Antibody Fv variants against a Paenibacillus STAS/SEC14 domain-containing protein

The target is a STAS/SEC14 domain-containing protein from Paenibacillus: MAIVLDESAWPLVTINLGDQFDRETVDEYIAYWEKLLAGKTRFGIMMIQKGERGERPDREVTKLYMDWCKSHKEQISRSCAGIAVVTASSKLLALYKPVTALSTKKVYGCPGNVFAGEAEAQEWLGALLQKNQ

The starting antibody Fv, with heavy (H:) and light (L:) chains each numbered sequentially, is: VH: EVQLVESGGGLVQPGGSLRLSCAASGFTFSSKHMNWVRQAPGKGLEWVSWIGSSGIVTYYADSVKGRFTISRDNAKNSLSLQMNSLRDEDTAVYYCARIPFEKSNKNPSVWGQGTTVTVSS VL: DIQMTQSPSSVSASVGDRVTITCRASQGIYNGRAWYQQKPGKAPKFLIYAISNLASGVPSRFSGSGSGTDFTLTISSLQPEDFATYYCLQKRFAPVTFGGGTKVEIK

In silico complex, binder last:
């Protein structure tokens, strides 16, 4: 399944990275980050994760992405109001809920959270987008 | 067999427009990034444009920004390049290419045979 | 964008000669590098990916090496079918960028 990028509810952006975090997905995701950052406007990201079991990503692909994030963290923190992960999987929700805020702040410099439903995520991101920065 | 077939090249006057097409077969087109690369007569390869698999993210060489538009139709396995405000320096063979960033030999680069664009008064 | 500086721009050589072509990237590209061969009137042909891995069907007289920003293509014993133009490229970061090419001509 290919990456899906949906800007129809701007400044809320919905992203689904598909089944695999492979090199082609990471290339497009980085390019999309660069598009978002070039716009110089604030946005929020809703990340859809279906609860499908995926293989762990290749170490080189993960390093490429994390290196890119590290070099752009300050830019990301100014433009991205927050990242909300949405998963219907109660297992993934329980796994991610205690760590997502800290890990998102560490990697991206912005607030992070995880939700069972899109409506909750949209409300949370909406509140962050209304904050004056 | 993986194939890319370009079409739509031709002779056009400066300031004119032309639309190139590329038909893809033999692979899952909708999961691959695509490129246009050109080569002027007697010159080296010049990257022109890139489009992500979703069709939403695009990159352009500075020499063509604002004049060229890359697009794709994943339902028809087709890649397009709309070229407007053509100039003499746009004269080239235009290649459609899948150039994976992969370190593996499983996804080799694939190029079409090219279509020739000649911009001449 | 990442600049790729390729040298020499041309080399005149005889069958059996050893030919070495070099390429320098303006920043680190790790294993996101490749070499292509192009004959007149033909599309480029993939030779080497990453640093030293030969593409399928490429003869063993072709080899690649390098580290950091510098890498090389070597043809250990030039054959008549090797007279062509060779390009390096980087494909770690979008957009893909090419070296200026090296034309290998028969002497």
């Amino acid at each position: 399944m290919a990456i899906v990028l949906d800007e129809s509810a701007w400044p809320l952006v919905t992203i689904n990275l598909g089944d695999q975090f492979d090199r082609e997905t990471v290339d497009e995701y980085i390019a999309y980050w660069e598009k978002l950052l070039a716009g110089k406007t604030r946005f929020g990201i809703m990340m859809i994760q279906k609860g499908e079991r995926g293989e762990r990503p290749d170490r080189e692909v993960t390093k490429l992405y994390m290196d890119w994030c590290k070099s752009h963290k300050e830019q990301i923190s100014r433009s991205c109001a927050g990242i909300a992960v949405v998963t219907a999987s109660s297992k993934l929700l329980a796994l991610y809920k205690p760590v997502t805020a800290l890990s998102t702040k560490k990697v991206y410099g912005c607030p992070g959270n995880v939700f069972a439903g899109e409506a909750e995520a949209q409300e949370w991101l909406g509140a962050l987008l209304q904050k004056n920065q | 067999e993986v194939q890319l077939v370009e079409s739509g090249g031709g002779l056009v006057q400066p300031g004119g427009s032309l639309r190139l097409s590329c038909a893809a077969s033999g692979f899952t087109f909708s999961s691959k990034h695509m490129n246009w690369v050109r080569q002027a007569p007697g010159k080296g390869l010049e990257w022109v444009s890139w489009i992500g698999s979703s069709g939403i993210v695009t990159y352009y060489a500075d020499s063509v920004k604002g004049r060229f538009t890359i697009s794709r139709d994943n339902a028809k396995n087709s890649l397009s390049l709309q070229m407007n405000s053509l100039r003499d320096e746009d004269t080239a063979v235009y290649y459609c290419a899948r150039i994976p960033f992969e370190k593996s030999n499983k996804n080799p680069s694939v190029w079409g045979q090219g279509t020739t664009v000649t911009v001449s008064s | 964008d990442i600049q790729m500086t390729q040298s020499p721009s041309s080399v005149s050589a005889s069958v059996g000669d050893r030919v070495t072509i070099t390429c320098r990237a303006s920043q680190g590209i790790y294993n996101g590098r490749a070499w292509y061969q192009q004959k007149p009137g033909k599309a480029p042909k993939f030779l080497i990916y990453a640093i030293s891995n030969l593409a399928s069907g490429v003869p063993s007289r072709f080899s690649g090496s390098g580290s950091g920003t510098d890498f090389t293509l070597t043809i250990s014993s030039l054959q008549p079918e090797d007279f062509a133009t060779y390009y390096c490229l980087q494909k770690r970061f979008a957009p893909v960028t090419f070296g200026g090419g090296t034309k290998v001509e028969i002497k």

Nothing here is measured in a laboratory; all structures and outcomes are computational predictions.

The first step changes H:histidine 33 to lysine in CDR-H1 and H:tryptophan 50 to tyrosine in CDR-H2. The resulting complex is predicted to be less tight than that of the starting design, which remains the current lead. Neither antibody can be placed reliably on the target, so contacts cannot explain the loss.

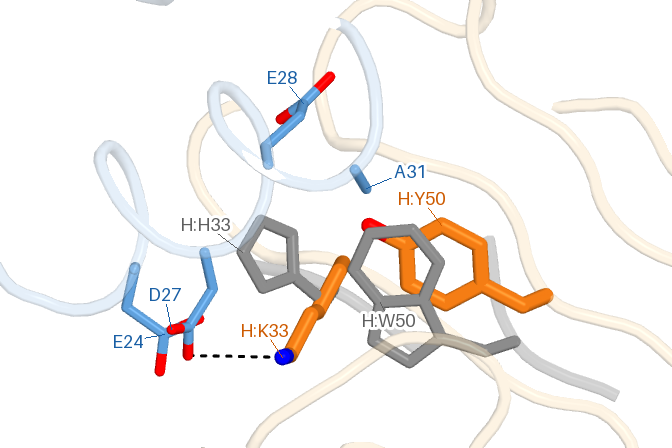
H:histidine 33 to lysine and H:tryptophan 50 to tyrosine, with old side chains gray, new ones orange, and target Glu24, Asp27, Glu28 and Ala31 blue. Each close-up shows one of several predicted models, with close polar atoms joined by dashes; only those that persist from model to model count as bonds in the text.

The second step pairs H:isoleucine 56 to tyrosine in CDR-H2 with H:phenylalanine 101 to lysine in CDR-H3. This form is expected to grip the target less tightly than the current lead and is set aside. Its binding geometry is also uncertain, and the two effects cannot be separated.

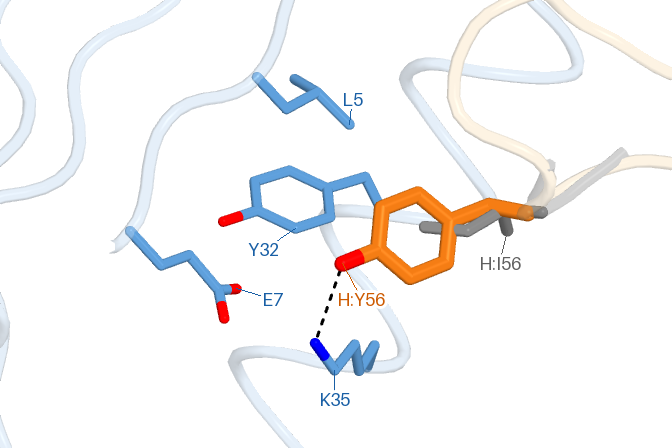
H:isoleucine 56 to tyrosine, with target Leu5, Glu7, Tyr32 and Lys35 and the old binder overlaid on the new pose.

The third step changes H:glycine 52 to isoleucine in CDR-H2. In silico, affinity declines relative to the current lead, so glycine stays. A branched side chain may crowd or strain the loop, though there is no dependable pose to support that inference.

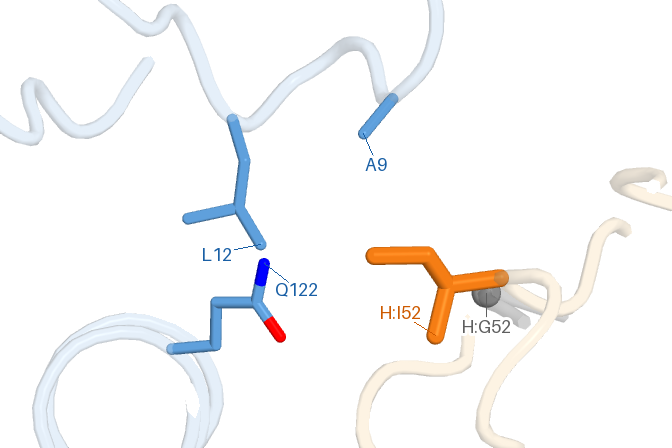
H:glycine 52 to isoleucine, with target Ala9, Leu12 and Gln122 and the old binder overlaid on the new pose.

The fourth step changes H:phenylalanine 101 to valine. Modeling suggests that the binder gains affinity, and the variant becomes the current lead. The complex now takes a well-defined arrangement, with H:Val101 resting against target Arg23. An aliphatic side chain may fit beside this target helix more easily than an aromatic ring.

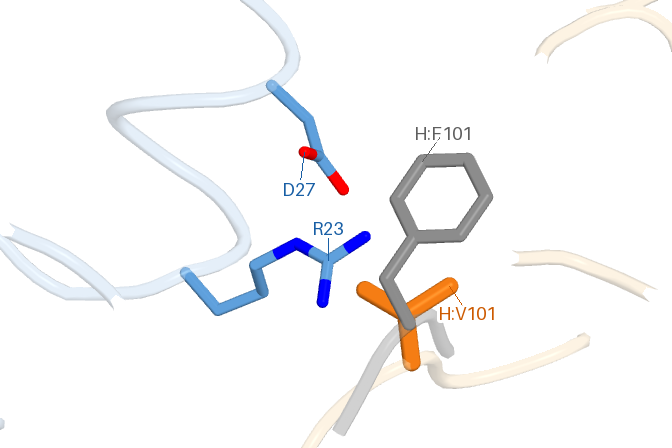
H:phenylalanine 101 to valine, with target Arg23 and Asp27.

The fifth step changes the neighboring H:glutamate 102 to alanine. The complex is predicted to be far weaker than that of the current lead, and glutamate is kept. H:Glu102 has no persistent target contact, yet without it the pose becomes uncertain again. Its role may be indirect, perhaps in shaping CDR-H3.

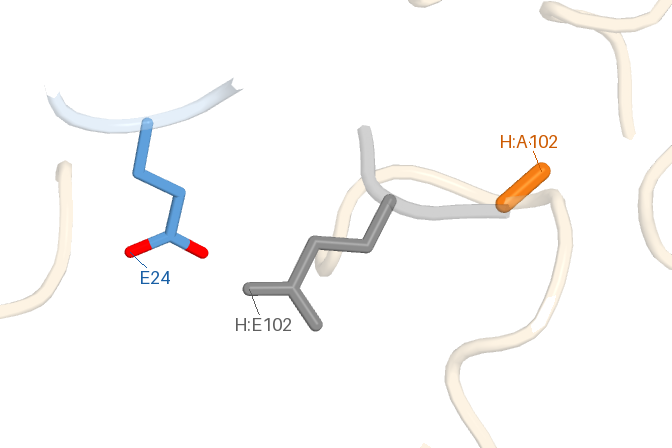
H:glutamate 102 to alanine, with target Glu24 and the variant overlaid on the earlier pose.

The sixth step changes H:tyrosine 59 to isoleucine in CDR-H2. This form is expected to grip about as tightly as the current lead and is not adopted. Tyrosine lies against target Ala31 and hydrogen-bonds to target Glu34, whereas isoleucine makes no lasting contact. These interactions therefore appear to add little net affinity.

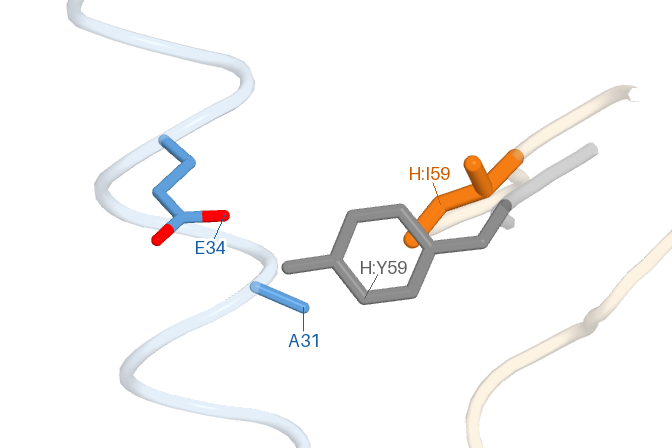
H:tyrosine 59 to isoleucine, with target Ala31 and Glu34.

The seventh step changes H:isoleucine 56 to glutamate. In silico, affinity is on par with the current lead, which stands. Isoleucine touches target Leu5 and Tyr32, while glutamate keeps only Leu5. Elsewhere, H:His33 gains a hydrogen bond to target Glu28 and L:Arg92 a salt bridge to target Glu60, possibly offsetting the lost packing.

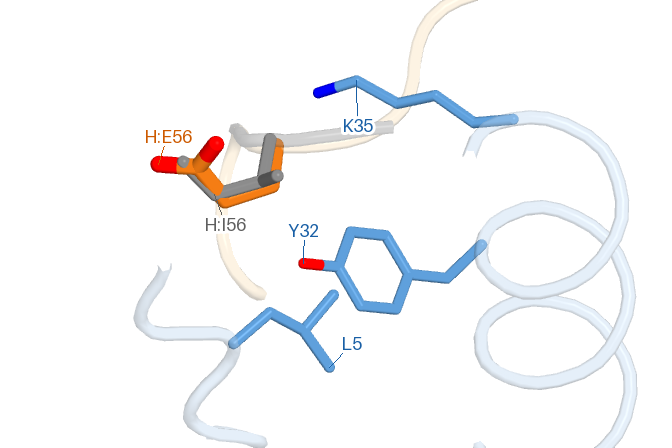
H:isoleucine 56 to glutamate, with target Leu5, Tyr32 and Lys35.

The eighth step changes H:histidine 33 to asparagine. Modeling suggests a gain in affinity, and this variant becomes the current lead. Histidine sits against target Glu24 and Glu28 and hydrogen-bonds to the Glu24 backbone. Asparagine gives up Glu28 but preserves the Glu24 contacts, adding hydrogen bonds to that residue through its own backbone and side chain. The compact, neutral amide seems well suited to donating a hydrogen bond to this acidic helix.

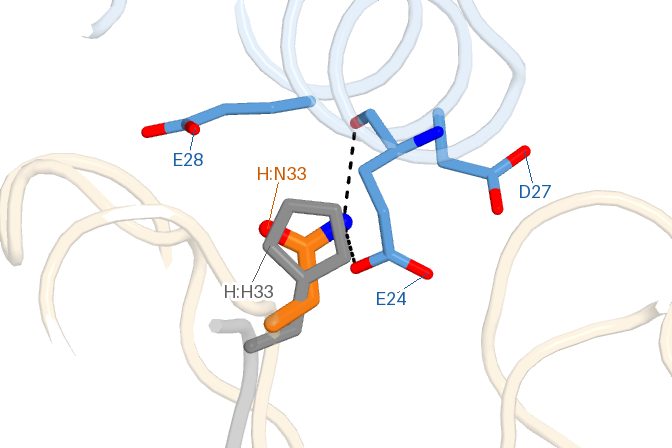
H:histidine 33 to asparagine, with target Glu24, Asp27 and Glu28.

The ninth step changes H:isoleucine 56 to leucine. The complex is predicted to be about as tight as that of the current lead, so isoleucine remains. Like glutamate, leucine holds target Leu5 and loses Tyr32, suggesting that the latter contact is dispensable here. A backbone hydrogen bond to target Arg23 also passes from L:Lys91 to L:Arg92, whose positive charge comes close to that of Arg23.

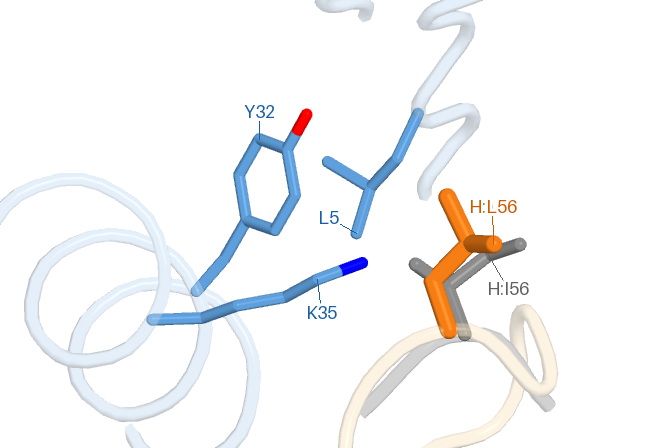
H:isoleucine 56 to leucine, with target Leu5, Tyr32 and Lys35.

The tenth step changes H:valine 57 to tyrosine in CDR-H2. This form is expected to grip far less tightly than the current lead and is dropped. Valine nestles against Ala31 and Tyr32 on the target helix, whereas the tyrosine variant has no reliable placement. The space probably cannot accommodate a large ring.

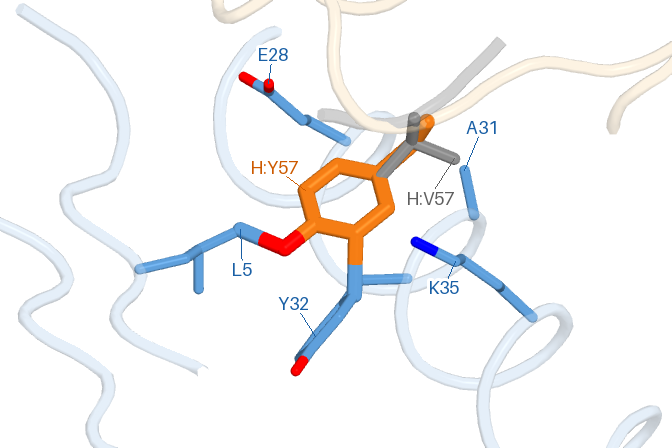
H:valine 57 to tyrosine, with target Leu5, Glu28, Ala31, Tyr32 and Lys35.

The eleventh step changes L:tyrosine 30 to glutamine and L:glycine 32 to glutamate, both in CDR-L1. In silico, affinity improves over the current lead, and both are carried forward. L:Tyr30 only grazes target Glu60, and glutamine finds no stable partner. L:Glu32 forms a salt bridge with target Arg23, where glycine has no regular contact. The bridge may outweigh both the closeness of L:Glu32 to the like-charged Glu60 and the loss of L:Asn31's packing and hydrogen bond with Glu60, but neither change is tested alone.

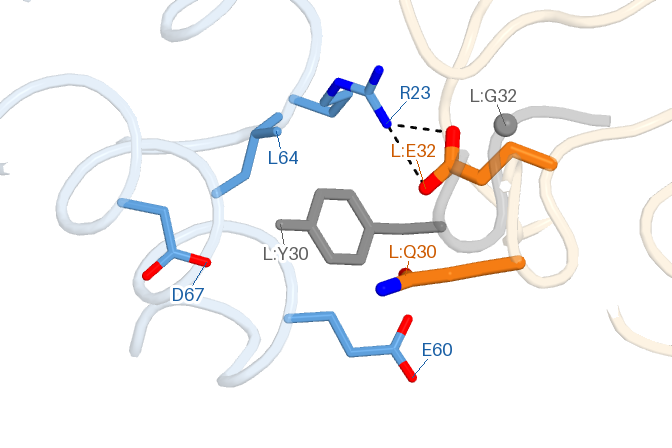
L:tyrosine 30 to glutamine and L:glycine 32 to glutamate, with target Arg23, Glu60, Leu64 and Asp67.

The twelfth step changes H:asparagine 107 to serine in CDR-H3. Modeling suggests that the binder roughly retains its affinity, and the current lead is unchanged. Asparagine merely brushes target Glu24, and serine makes no sustained contact, consistent with a peripheral position. H:Ser54 also loses its packing against target Leu5, while H:Glu102 no longer lies near the like-charged Glu24.

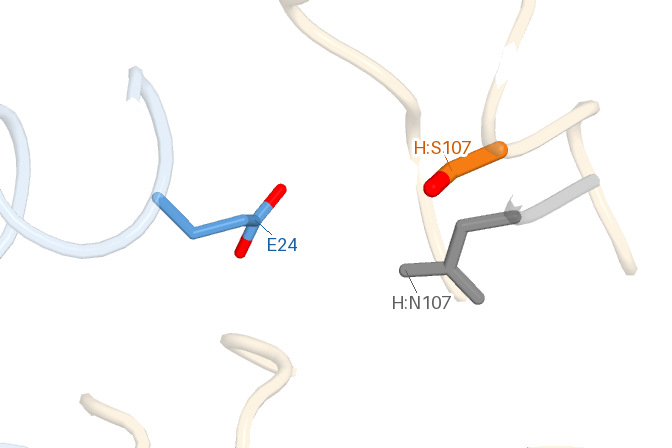
H:asparagine 107 to serine, with target Glu24.

The thirteenth step combines H:tryptophan 50 to lysine with H:glutamate 102 to aspartate. The complex is predicted to be much weaker than that of the current lead, and neither change is kept. Tryptophan covers target Glu28 and Ala31, and H:Glu102 lies near the acidic target residues Asp22 and Glu24; neither replacement engages the target consistently. Hydrogen bonds from H:Asn33 to target Glu24 and from H:Tyr59 to target Glu34 are lost, although H:Val57 gains packing against Glu28 and H:Val101 against Glu24. Removing the broad indole ring may unsettle the interface, but position 102 is itself sensitive and could also be responsible.

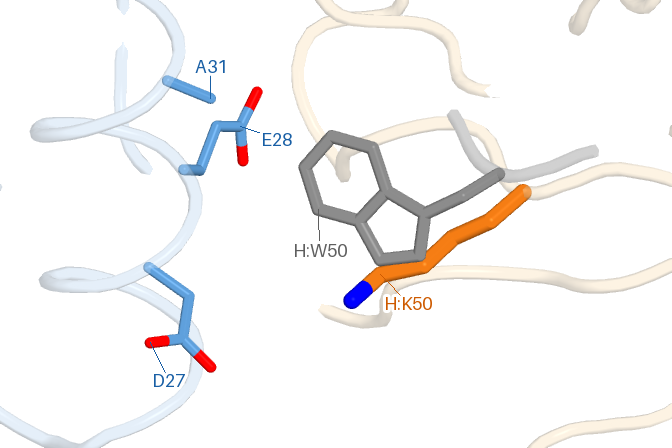
H:tryptophan 50 to lysine, with target Asp27, Glu28 and Ala31.

The fourteenth step changes H:valine 101 to leucine. This form is expected to grip the target more tightly and becomes the current lead. Where valine leans on target Arg23, leucine reaches target Asp27 and hydrogen-bonds to Arg23 through its backbone. Extra reach without a rigid ring may explain the gain, as may the separation of H:Glu102 from the like-charged target Glu24. Packing is lost between H:Asn33 and Glu24 and between H:Ser54 and target Leu5.

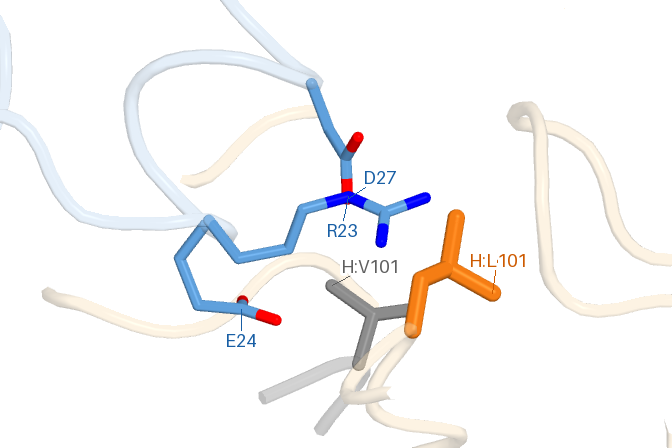
H:valine 101 to leucine, with target Arg23, Glu24 and Asp27.

The fifteenth step changes H:lysine 103 to threonine in CDR-H3. In silico, affinity declines relative to the current lead, so lysine stays. Lysine lies against target Glu60 and forms a salt bridge with it. Threonine, short and uncharged, keeps neither interaction, and the backbone hydrogen bond from H:Leu101 to target Arg23 also disappears, which together plausibly explain the decline.

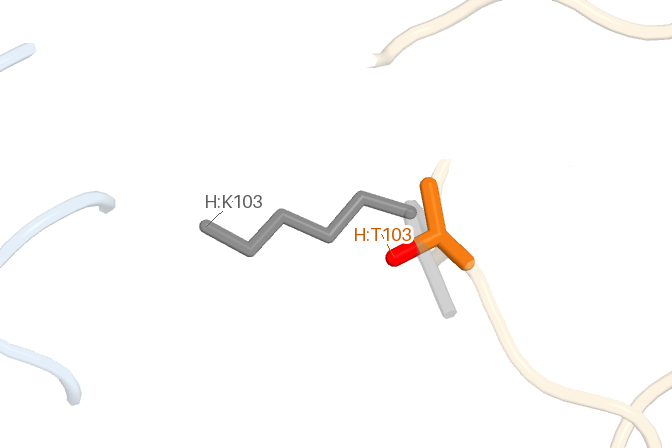
H:lysine 103 to threonine, with the old binder overlaid on the new pose and no target residue near enough to draw.

The best design overall comes from the fourteenth step and is predicted to bind far more tightly than the starting Fv. It carries H:Asn33, H:Leu101, L:Gln30 and L:Glu32: VH: EVQLVESGGGLVQPGGSLRLSCAASGFTFSSKNMNWVRQAPGKGLEWVSWIGSSGIVTYYADSVKGRFTISRDNAKNSLSLQMNSLRDEDTAVYYCARIPLEKSNKNPSVWGQGTTVTVSS VL: DIQMTQSPSSVSASVGDRVTITCRASQGIQNERAWYQQKPGKAPKFLIYAISNLASGVPSRFSGSGSGTDFTLTISSLQPEDFATYYCLQKRFAPVTFGGGTKVEIK

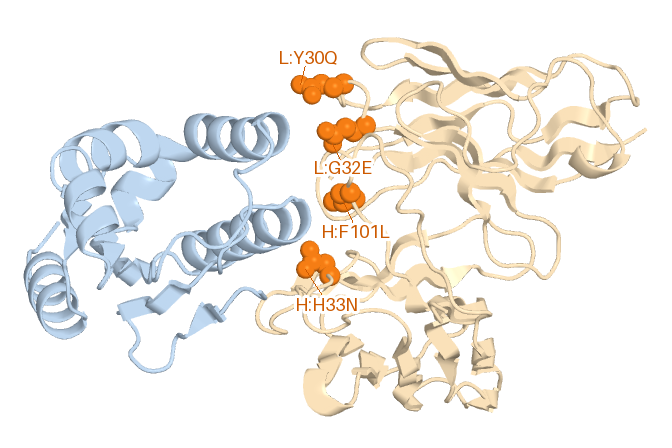
The whole final complex, with the target pale blue, the binder pale orange and side chains that differ from the start as orange spheres.

The predictions favor a binder that follows the target's helical surface from Arg23 to Tyr32. At one end, they favor an aliphatic residue at H:101, leucine above valine, and a small amide at H:33 to hydrogen-bond with target Glu24. Target Arg23 is held by the backbones of H:Leu101, L:Lys91 and L:Arg92 and by the acidic L:Glu32, whose benefit is seen only alongside L:Gln30. Further along, H:Ser53 and H:Ser54 hydrogen-bond to target Glu28, though neither is varied, and a compact hydrophobic residue at H:57 suits target Ala31 and Tyr32. A long, basic side chain at H:103 is preferred opposite target Glu60.

Positions H:56, H:59 and H:107 tolerate the single changes tried, without predicted gain. The predictions disfavor aromatic bulk at H:57 and H:101, isoleucine in place of H:Gly52, threonine in place of H:Lys103, and trimming H:Glu102 to alanine, even though that glutamate makes no evident favorable contact. They also lean toward keeping H:Trp50, although its replacements are examined only in combination with other changes.